# Mutating a minibinder against YciH

The target is stress response translation initiation inhibitor YciH.

Target sequence: MNHRLVYSTDHGDERRREGASAALETEARPSPDGIVRVSREKTGRRGKTVTVVRGLGGNLASIAADLRKRCGTGGTAKDGVIEIQGDHADRVVARLQEQGHQVKRSGG

Starting binder sequence: SNEDEKEAEKIAAKATKEVLKEVDTDDADVVDKKATAKVKKEAAGKIKLPEEDLKDITNDVVGKVLAEKEKAG

A model of the two together, with the target as the first chain:
Amino acid sequence: MNHRLVYSTDHGDERRREGASAALETEARPSPDGIVRVSREKTGRRGKTVTVVRGLGGNLASIAADLRKRCGTGGTAKDGVIEIQGDHADRVVARLQEQGHQVKRSGG
Amino acid sequence: SNEDEKEAEKIAAKATKEVLKEVDTDDADVVDKKATAKVKKEAAGKIKLPEEDLKDITNDVVGKVLAEKEKAG
């Protein structure tokens, strides 16, 4: 006669450890000064240039998907950092500013 | 090699378009995952690149195909 509490997700089946991890991956904390920093870097993989975004808060996966679509390239969001394939720093800065972020190019 | 990278790009473009027909979505994470699986299978024994490079190439091609799809649609 024990019913599963369908609307209670905190008990059922697994999960407390995953919840903490999901929160960290889903919602990044912005840099303390509120400035998003965009740089051009080399990853070492195949020697390709990437555009790196640091200090951005919120749902990085969603923002990365938007930036990928804007640039027509690949990209990832991991460990609080967005990487967009290719040398797209100017376009990335412009898009993030368009979205209301305070953005600075770093390293040059 | 450059030849292997170009072939991987061709395979990735085909795989991405197949995935877009199969799943009726353009969620980049879904397409990334499914296209990468297809590319790894197709490249096995044909393309001499690390799996991480195949994943990177596929991710780039997915982004390109999805951007082209939005422009056309």

Every structure and outcome here is a computed prediction, with nothing measured in a lab.

## D53→K

Following D53→K, the target is predicted to be bound far worse than by the starting design, our first reference. D53, on binder helix 3, rests against the target's R46, and with lysine there the binder has no convincing docked position. Putting a positive charge in place of a negative one beside an arginine probably turns attraction into repulsion. D53 stays.

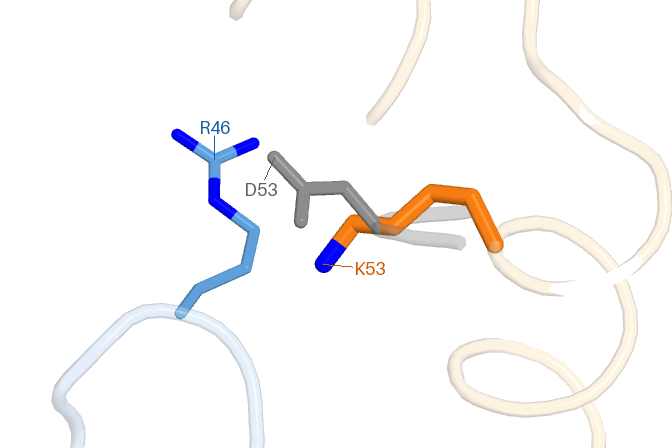
D53→K beside target R46, with the old side chain in gray, the new one in orange and the target's residues in blue. In every panel, a dashed line is a polar contact in that particular model; the description keeps to bonds found in a majority of the models.

## I57→R

Applied to this binder, I57→R is predicted to be detrimental to binding. The isoleucine on helix 3 lies against target R46, whereas the arginine ends up near another positive charge, target K48. Binder D53 also loses its packing with R46, and the salt bridge to target K69 passes from binder E70 to D26. Charge repulsion and lost packing are the likely costs, and I57 is retained.

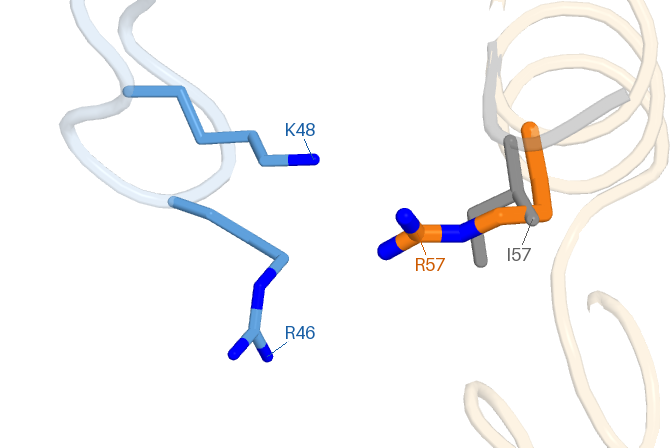
I57→R with target R46 and K48.

## D60→K

For the D60→K variant, the predicted verdict is an improved binder. D60 on helix 3 hydrogen-bonds to the backbone of target G74, while the lysine only grazes target G72, T73, G74 and Q85. Binder D56 gains a backbone hydrogen bond with Q85, and binder E70 loses its salt bridge to target K69. This exchange of contacts does not clearly explain the gain. The variant becomes the reference.

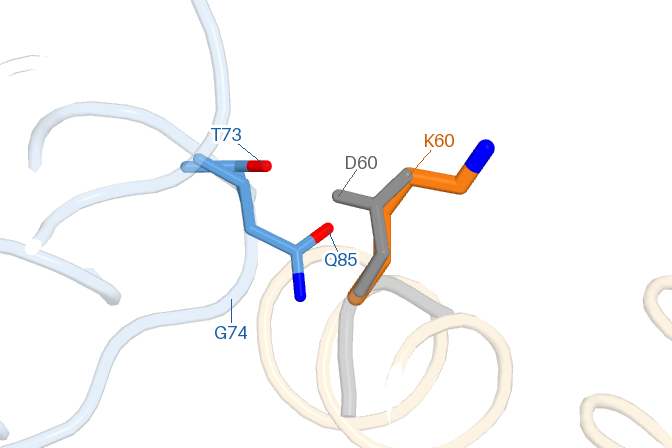
D60→K with target T73, G74 and Q85.

## D56→G/N59→P

The D56→G/N59→P change seems to hurt predicted binding badly. In the reference, binder D56 hydrogen-bonds with target Q85, and binder N59 bonds with target R68 and G75 while lying against G74. The variant has no reliable placement. Glycine and proline both tend to destabilize helices, so helix 3 may be disrupted, though their effects cannot be separated. Neither is kept.

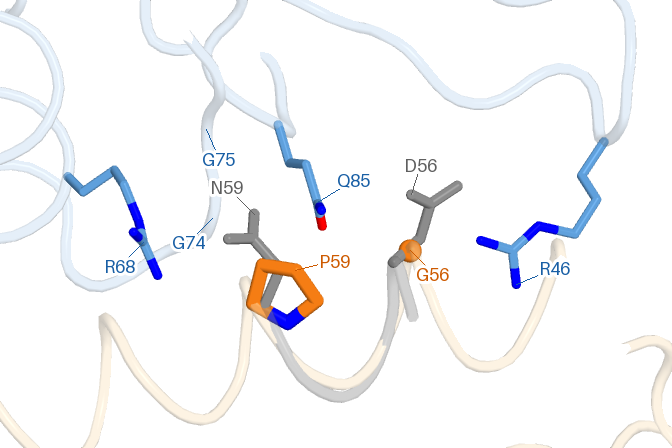
D56→G/N59→P overlaid on the earlier design's pose, with target R46, R68, G74, G75 and Q85.

## A67→Y

A67→Y appears detrimental to modelled binding. The alanine, late in helix 3, touches target K69, and the tyrosine extends that contact to target R70 and G72. Further back along the helix, however, binder D53 loses a salt bridge with target R45. Accommodating the ring may shift the binder in this sequence context. The reference is unchanged.

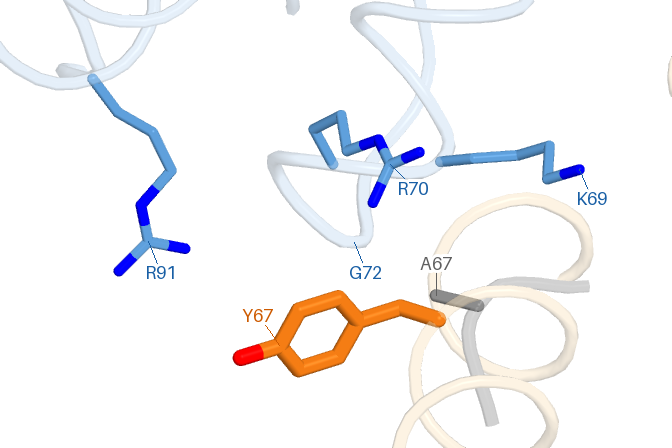
A67→Y with target K69, R70, G72 and R91.

## A28→P/N59→Q

Should A28→P/N59→Q be adopted, the target is expected to be held more tightly. A28 on binder helix 2 only skims target A65 and R68, whereas proline sits against A65 and K69 on the target's helix. Proline is often well tolerated at the start of a helix, which may let it add contact cheaply here.

Binder Q59 keeps the hydrogen bonds with target R68 and G75 but gives up the packing on G74, and binder L66 takes over from A67 against target K69. Neither mutation can be credited alone, and both enter the reference.

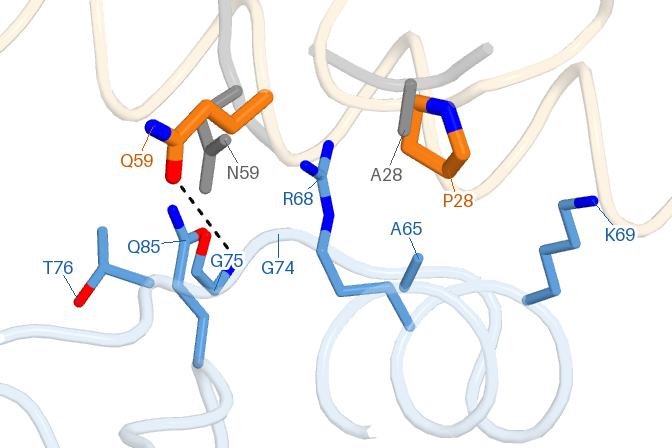
A28→P/N59→Q with target A65, R68, K69, G74, G75, T76 and Q85.

## D29→W

With D29→W, the target is predicted to be bound better than by the reference. The aspartate on helix 2 hardly reaches target A61 and R68. Tryptophan spreads across target A61, A64, A65, R68, G75 and T76, and hydrogen-bonds to the A61 backbone. The small alanines and glycine probably leave room for a broad ring where the target's helix meets its strand. Binder K64 also gains a backbone-to-backbone hydrogen bond with target G72, while binder E52 stops packing against target R45. W29 is carried forward.

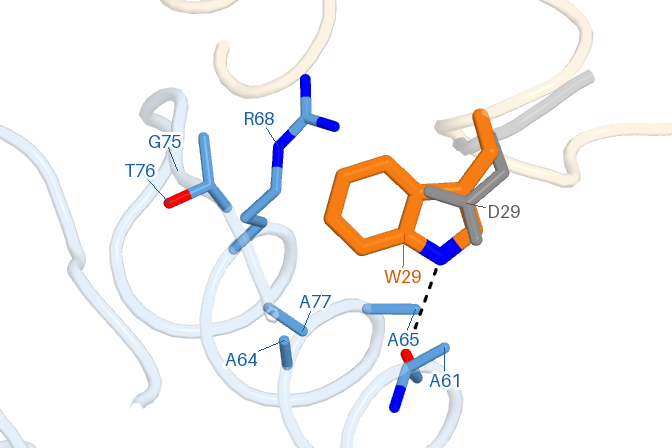
D29→W with target A61, A64, A65, R68, G75, T76 and A77.

## P28→A/W29→D/A43→G/Q59→N

In this binder, P28→A/W29→D/A43→G/Q59→N is predicted to be highly detrimental to binding. The reversions remove the packing of binder P28 and W29 against the target's helix, and the bond between binder K64 and target G72 disappears too. Binder N59 and E52 regain packing on target G74 and R45, respectively, which does not compensate.

Losing the helix 2 contacts is the likeliest cause. Binder position 43 has no lasting target contact either way, although glycine could weaken its helix. The reference stands.

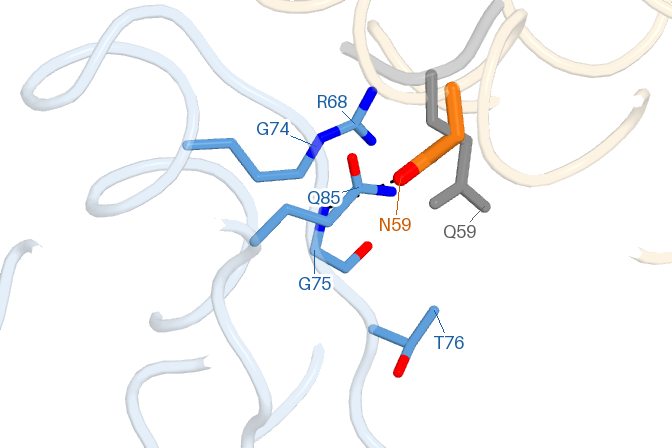
Q59→N with target R68, G74, G75, T76 and Q85.

## D4→S/P28→Y/K60→D/V62→T

The computed verdict on D4→S/P28→Y/K60→D/V62→T is a severely impaired binder. In the reference, D4 makes no stable target contact, K60 and V62 touch the target only lightly, and P28 fits against target A65 and K69. The variant yields no dependable complex. Tyrosine may be too bulky at binder position 28, and K60→D undoes an earlier gain, but the blame cannot be divided. The set is dropped.

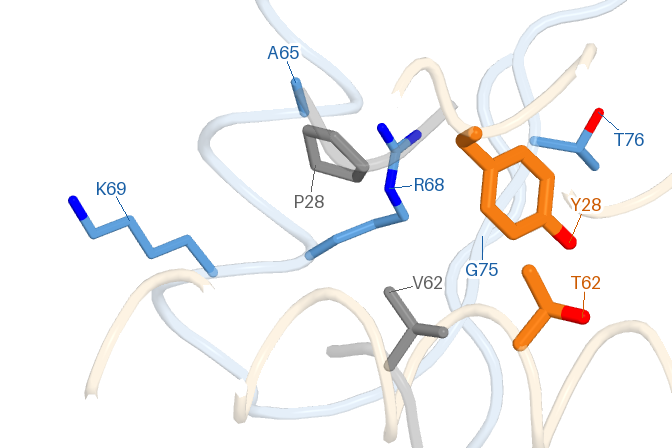
P28→Y/V62→T with target A65, R68, K69, G75 and T76.

## D32→E

D32→E seems to do great harm to predicted binding. D32 on binder helix 2 forms a salt bridge with target R68, and with glutamate no credible binding arrangement emerges. Since the charge is the same, the extra methylene is the likely problem. R68 also contacts binder W29 and Q59, so there may be little room to reposition it. D32 stays.

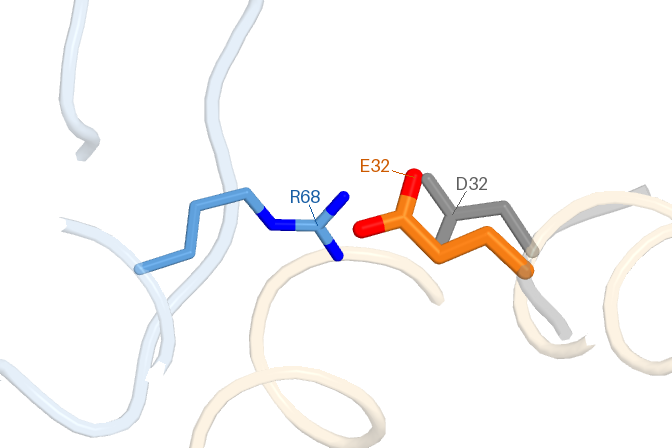
D32→E overlaid on the earlier design's pose, with target R68.

## P28→M/K60→Y/V62→A/L66→M

P28→M/K60→Y/V62→A/L66→M appears very damaging to modelled binding. Binder P28 and L66 both press against target K69, while binder K60 and V62 make only glancing contacts. Flexible methionines might fit around that lysine less well, but the variant's placement is too uncertain to identify a culprit. None of these mutations is kept.

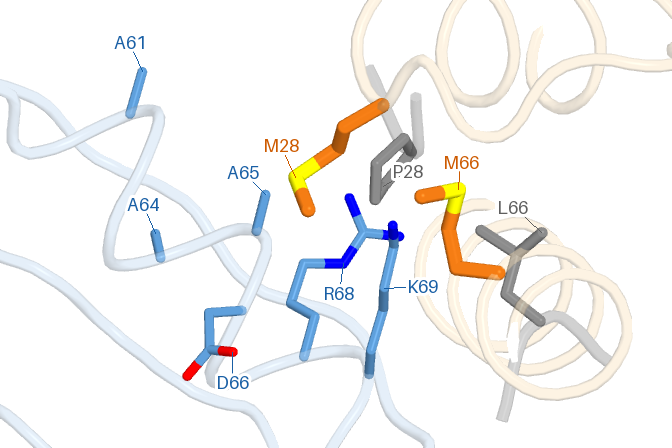
P28→M/L66→M overlaid on the earlier design's pose, with target A61, A64, A65, D66, R68 and K69.

## D26→E/E70→L

If D26→E/E70→L is adopted, the target is expected to be held much more weakly. D26, in the binder loop before helix 2, forms a salt bridge with target K69, which binder E70 just brushes. The variant does not settle convincingly on the target. Lengthening one acid and removing the other may spoil the charge pairing around K69, though either could dominate. The reference keeps D26 and E70.

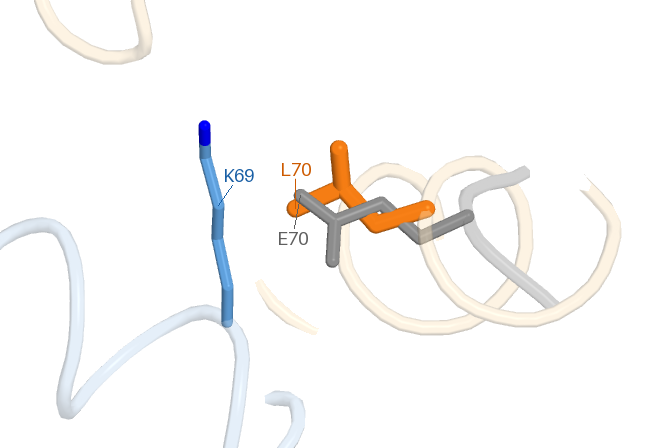
E70→L overlaid on the earlier design's pose, with target K69.

## D26→A/P28→A/D32→E/D56→S

After D26→A/P28→A/D32→E/D56→S, predicted binding is far worse than for the reference. The original binder residues supply salt bridges to target K69 and R68, packing on the target's helix and a hydrogen bond with target Q85. No trustworthy complex remains to inspect. D32→E is very harmful alone, so this says little about its companions. All are discarded.

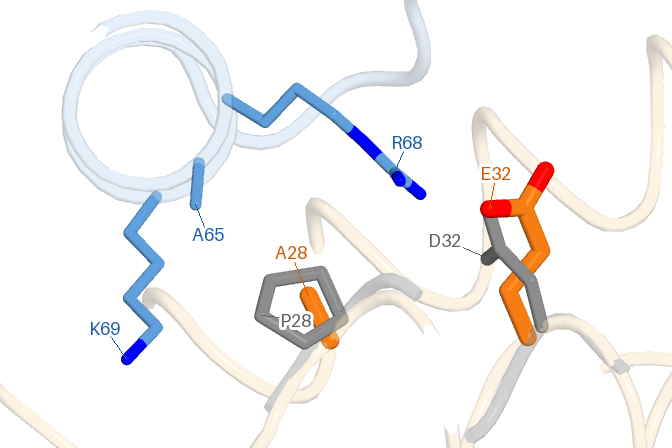
P28→A/D32→E overlaid on the earlier design's pose, with target A65, R68 and K69.

## D53→R/E70→F

Applied to the reference, D53→R/E70→F is predicted to be strongly detrimental to binding. Binder D53 packs and forms a salt bridge with target R46, while binder E70 sits at the fringe of target K69. The variant lacks a well-defined binding mode. As with D53→K, a positive charge facing R46 is a plausible cause, although the phenylalanine may contribute. Neither mutation goes forward.

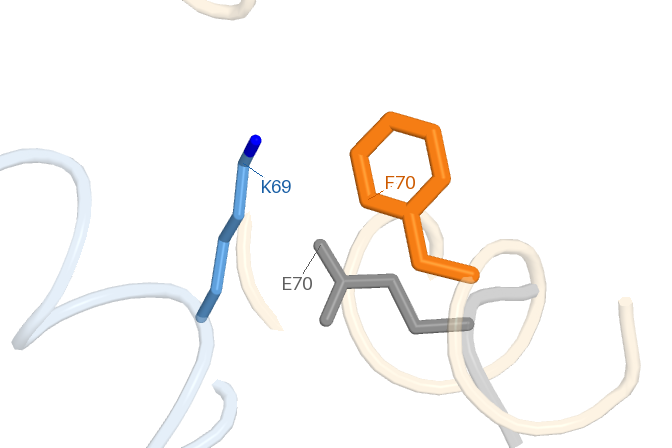
E70→F overlaid on the earlier design's pose, with target K69.

## E5→A/K64→Q

For E5→A/K64→Q, the predicted verdict is a roughly equivalent binder. Alanine removes the salt bridge from binder helix 1 to target R46. On helix 3, Q64 only grazes target G72 and T73, where K64 makes a backbone hydrogen bond with G72. Both interactions therefore look dispensable here, unless the mutations have offsetting effects. The reference stays as it is.

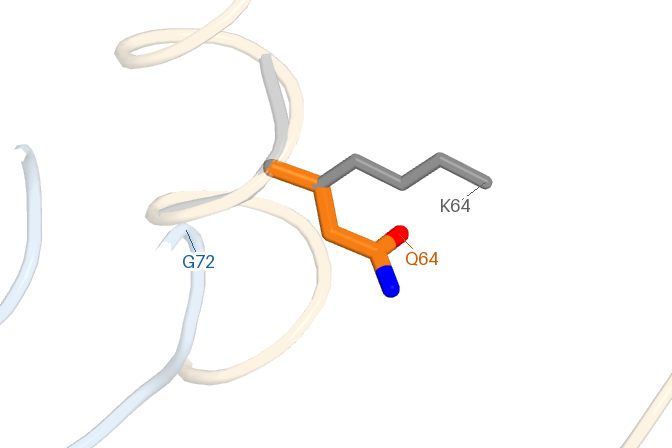
K64→Q with target G72, the old binder overlaid on the new pose.

## P28→Y/K60→D

The P28→Y/K60→D change seems to hurt greatly in the prediction. It replaces the compact proline against target A65 and K69 and restores the less favored aspartate near target G74, leaving no reliable docking. The pair is thus harmful even without D4→S and V62→T. Crowding by the tyrosine remains plausible but is not isolated. P28 and K60 stay.

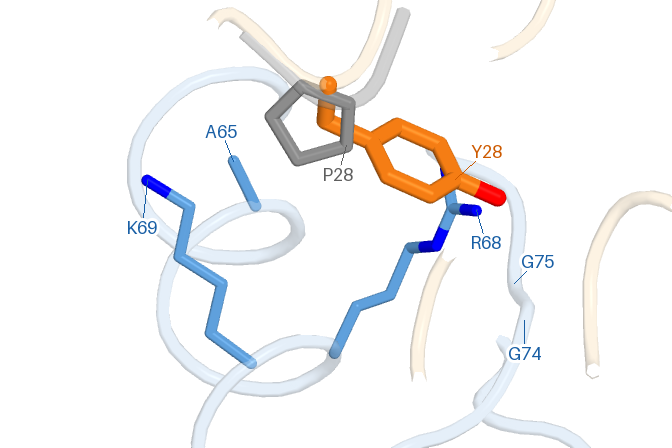
P28→Y overlaid on the earlier design's pose, with target A65, R68, K69, G74 and G75.

## W29→Y/A67→Q

W29→Y/A67→Q appears highly detrimental to computed binding. Binder W29 covers a broad patch of the target's helix and strand, whereas binder A67 scarcely meets target K69 and G72. The variant cannot be placed with confidence. Tyrosine may fail to reproduce the tryptophan's coverage and its hydrogen bond to target A61, but a cost from the glutamine cannot be excluded. Both mutations are set aside.

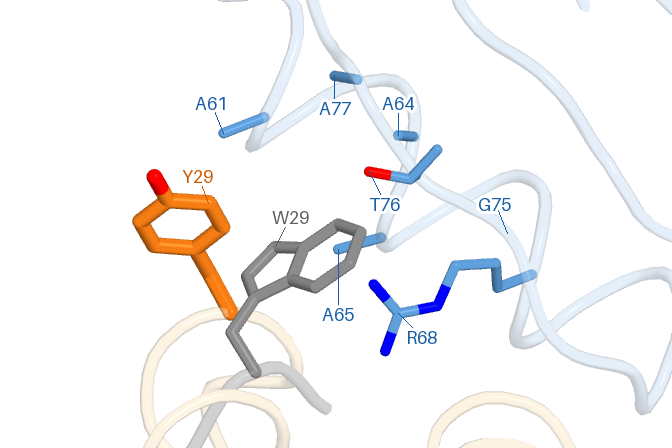
W29→Y with target A61, A64, A65, R68, G75, T76 and A77.

## E70→K

Should E70→K be adopted, the predicted hold on the target is far weaker. E70, near the end of binder helix 3, has only marginal contact with target K69, yet the lysine variant finds no convincing fit. Direct contacts do not explain so large an effect, though repulsion from K69 at a distance might. E70 is retained.

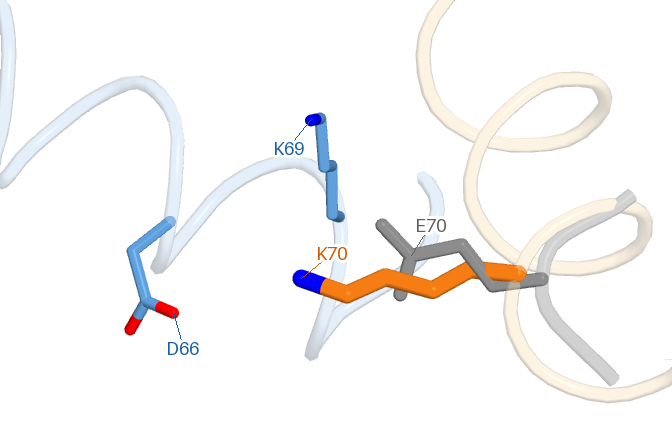
E70→K overlaid on the earlier design's pose, with target D66 and K69.

## E5→D/I47→V/L66→I/A67→Y

Following E5→D/I47→V/L66→I/A67→Y, the target is predicted to be bound better than by the reference. Binder D5 preserves the salt bridge with target R46, loop position 47 still has no stable target contact, and I66 keeps the packing on target K69. Binder Y67 lies against target R70 and G72, a fuller contact than alanine makes, while binder W29 loses its packing on target A61.

A67→Y alone is unfavorable in an earlier reference, so its effect may depend on the surrounding sequence, or the other mutations may supply the gain. The whole set is kept.

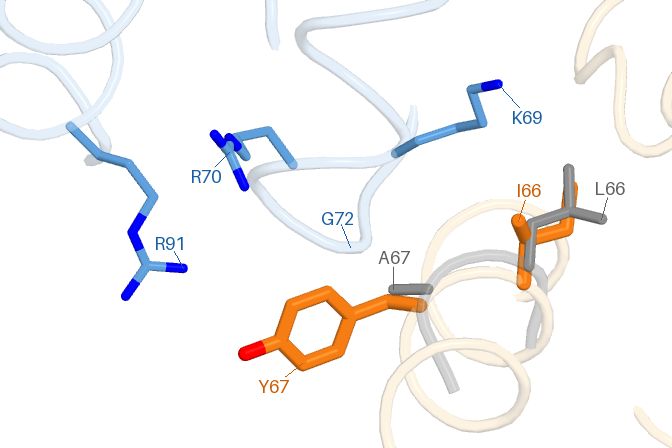
L66→I/A67→Y with target K69, R70, G72 and R91.

## The resulting design and what YciH wants from a binder

This last variant is the best overall, with a confidently modelled interface and far better predicted binding than the start. It carries E5→D/A28→P/D29→W/I47→V/N59→Q/D60→K/L66→I/A67→Y.

Final binder sequence: SNEDDKEAEKIAAKATKEVLKEVDTDDPWVVDKKATAKVKKEAAGKVKLPEEDLKDITQKVVGKVIYEKEKAG

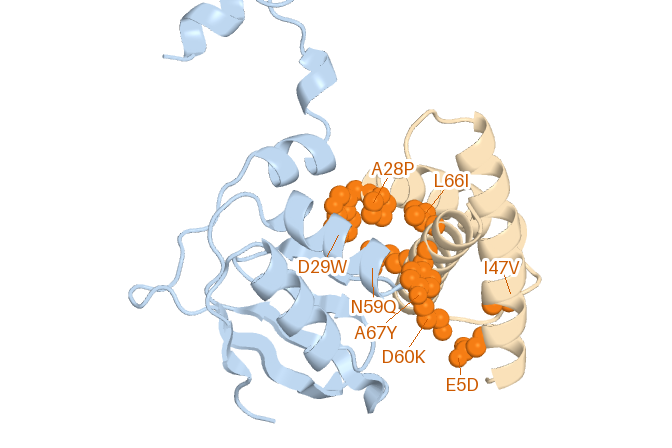
The whole final complex, with the target in pale blue, the binder in pale orange and side chains that differ from the start as orange spheres.

The predictions favor acidic side chains facing the target's basic ones. Binder E52, D53 and D56 meet the target's R45 and R46 loop, binder D26 pairs with target K69, and binder D32 pairs with target R68, where aspartate is strongly preferred to glutamate. The acid at binder position 5 looks less important. Near target G74 the preference differs, with lysine outperforming aspartate at binder position 60.

For packing, the predictions favor tryptophan at binder position 29, over the small residues of the target's helix and strand. The best design also has a compact proline at 28, a hydrogen-bonding glutamine at 59, a branched hydrophobic residue at 66 and tyrosine at 67, although these are supported only in combination.

They disfavor positive charge at binder positions 53, 57 and 70. With less certainty, because the mutations come in groups, they also argue against bulky residues at 28, a smaller ring at 29, and glycine or proline in the target-facing stretch of helix 3.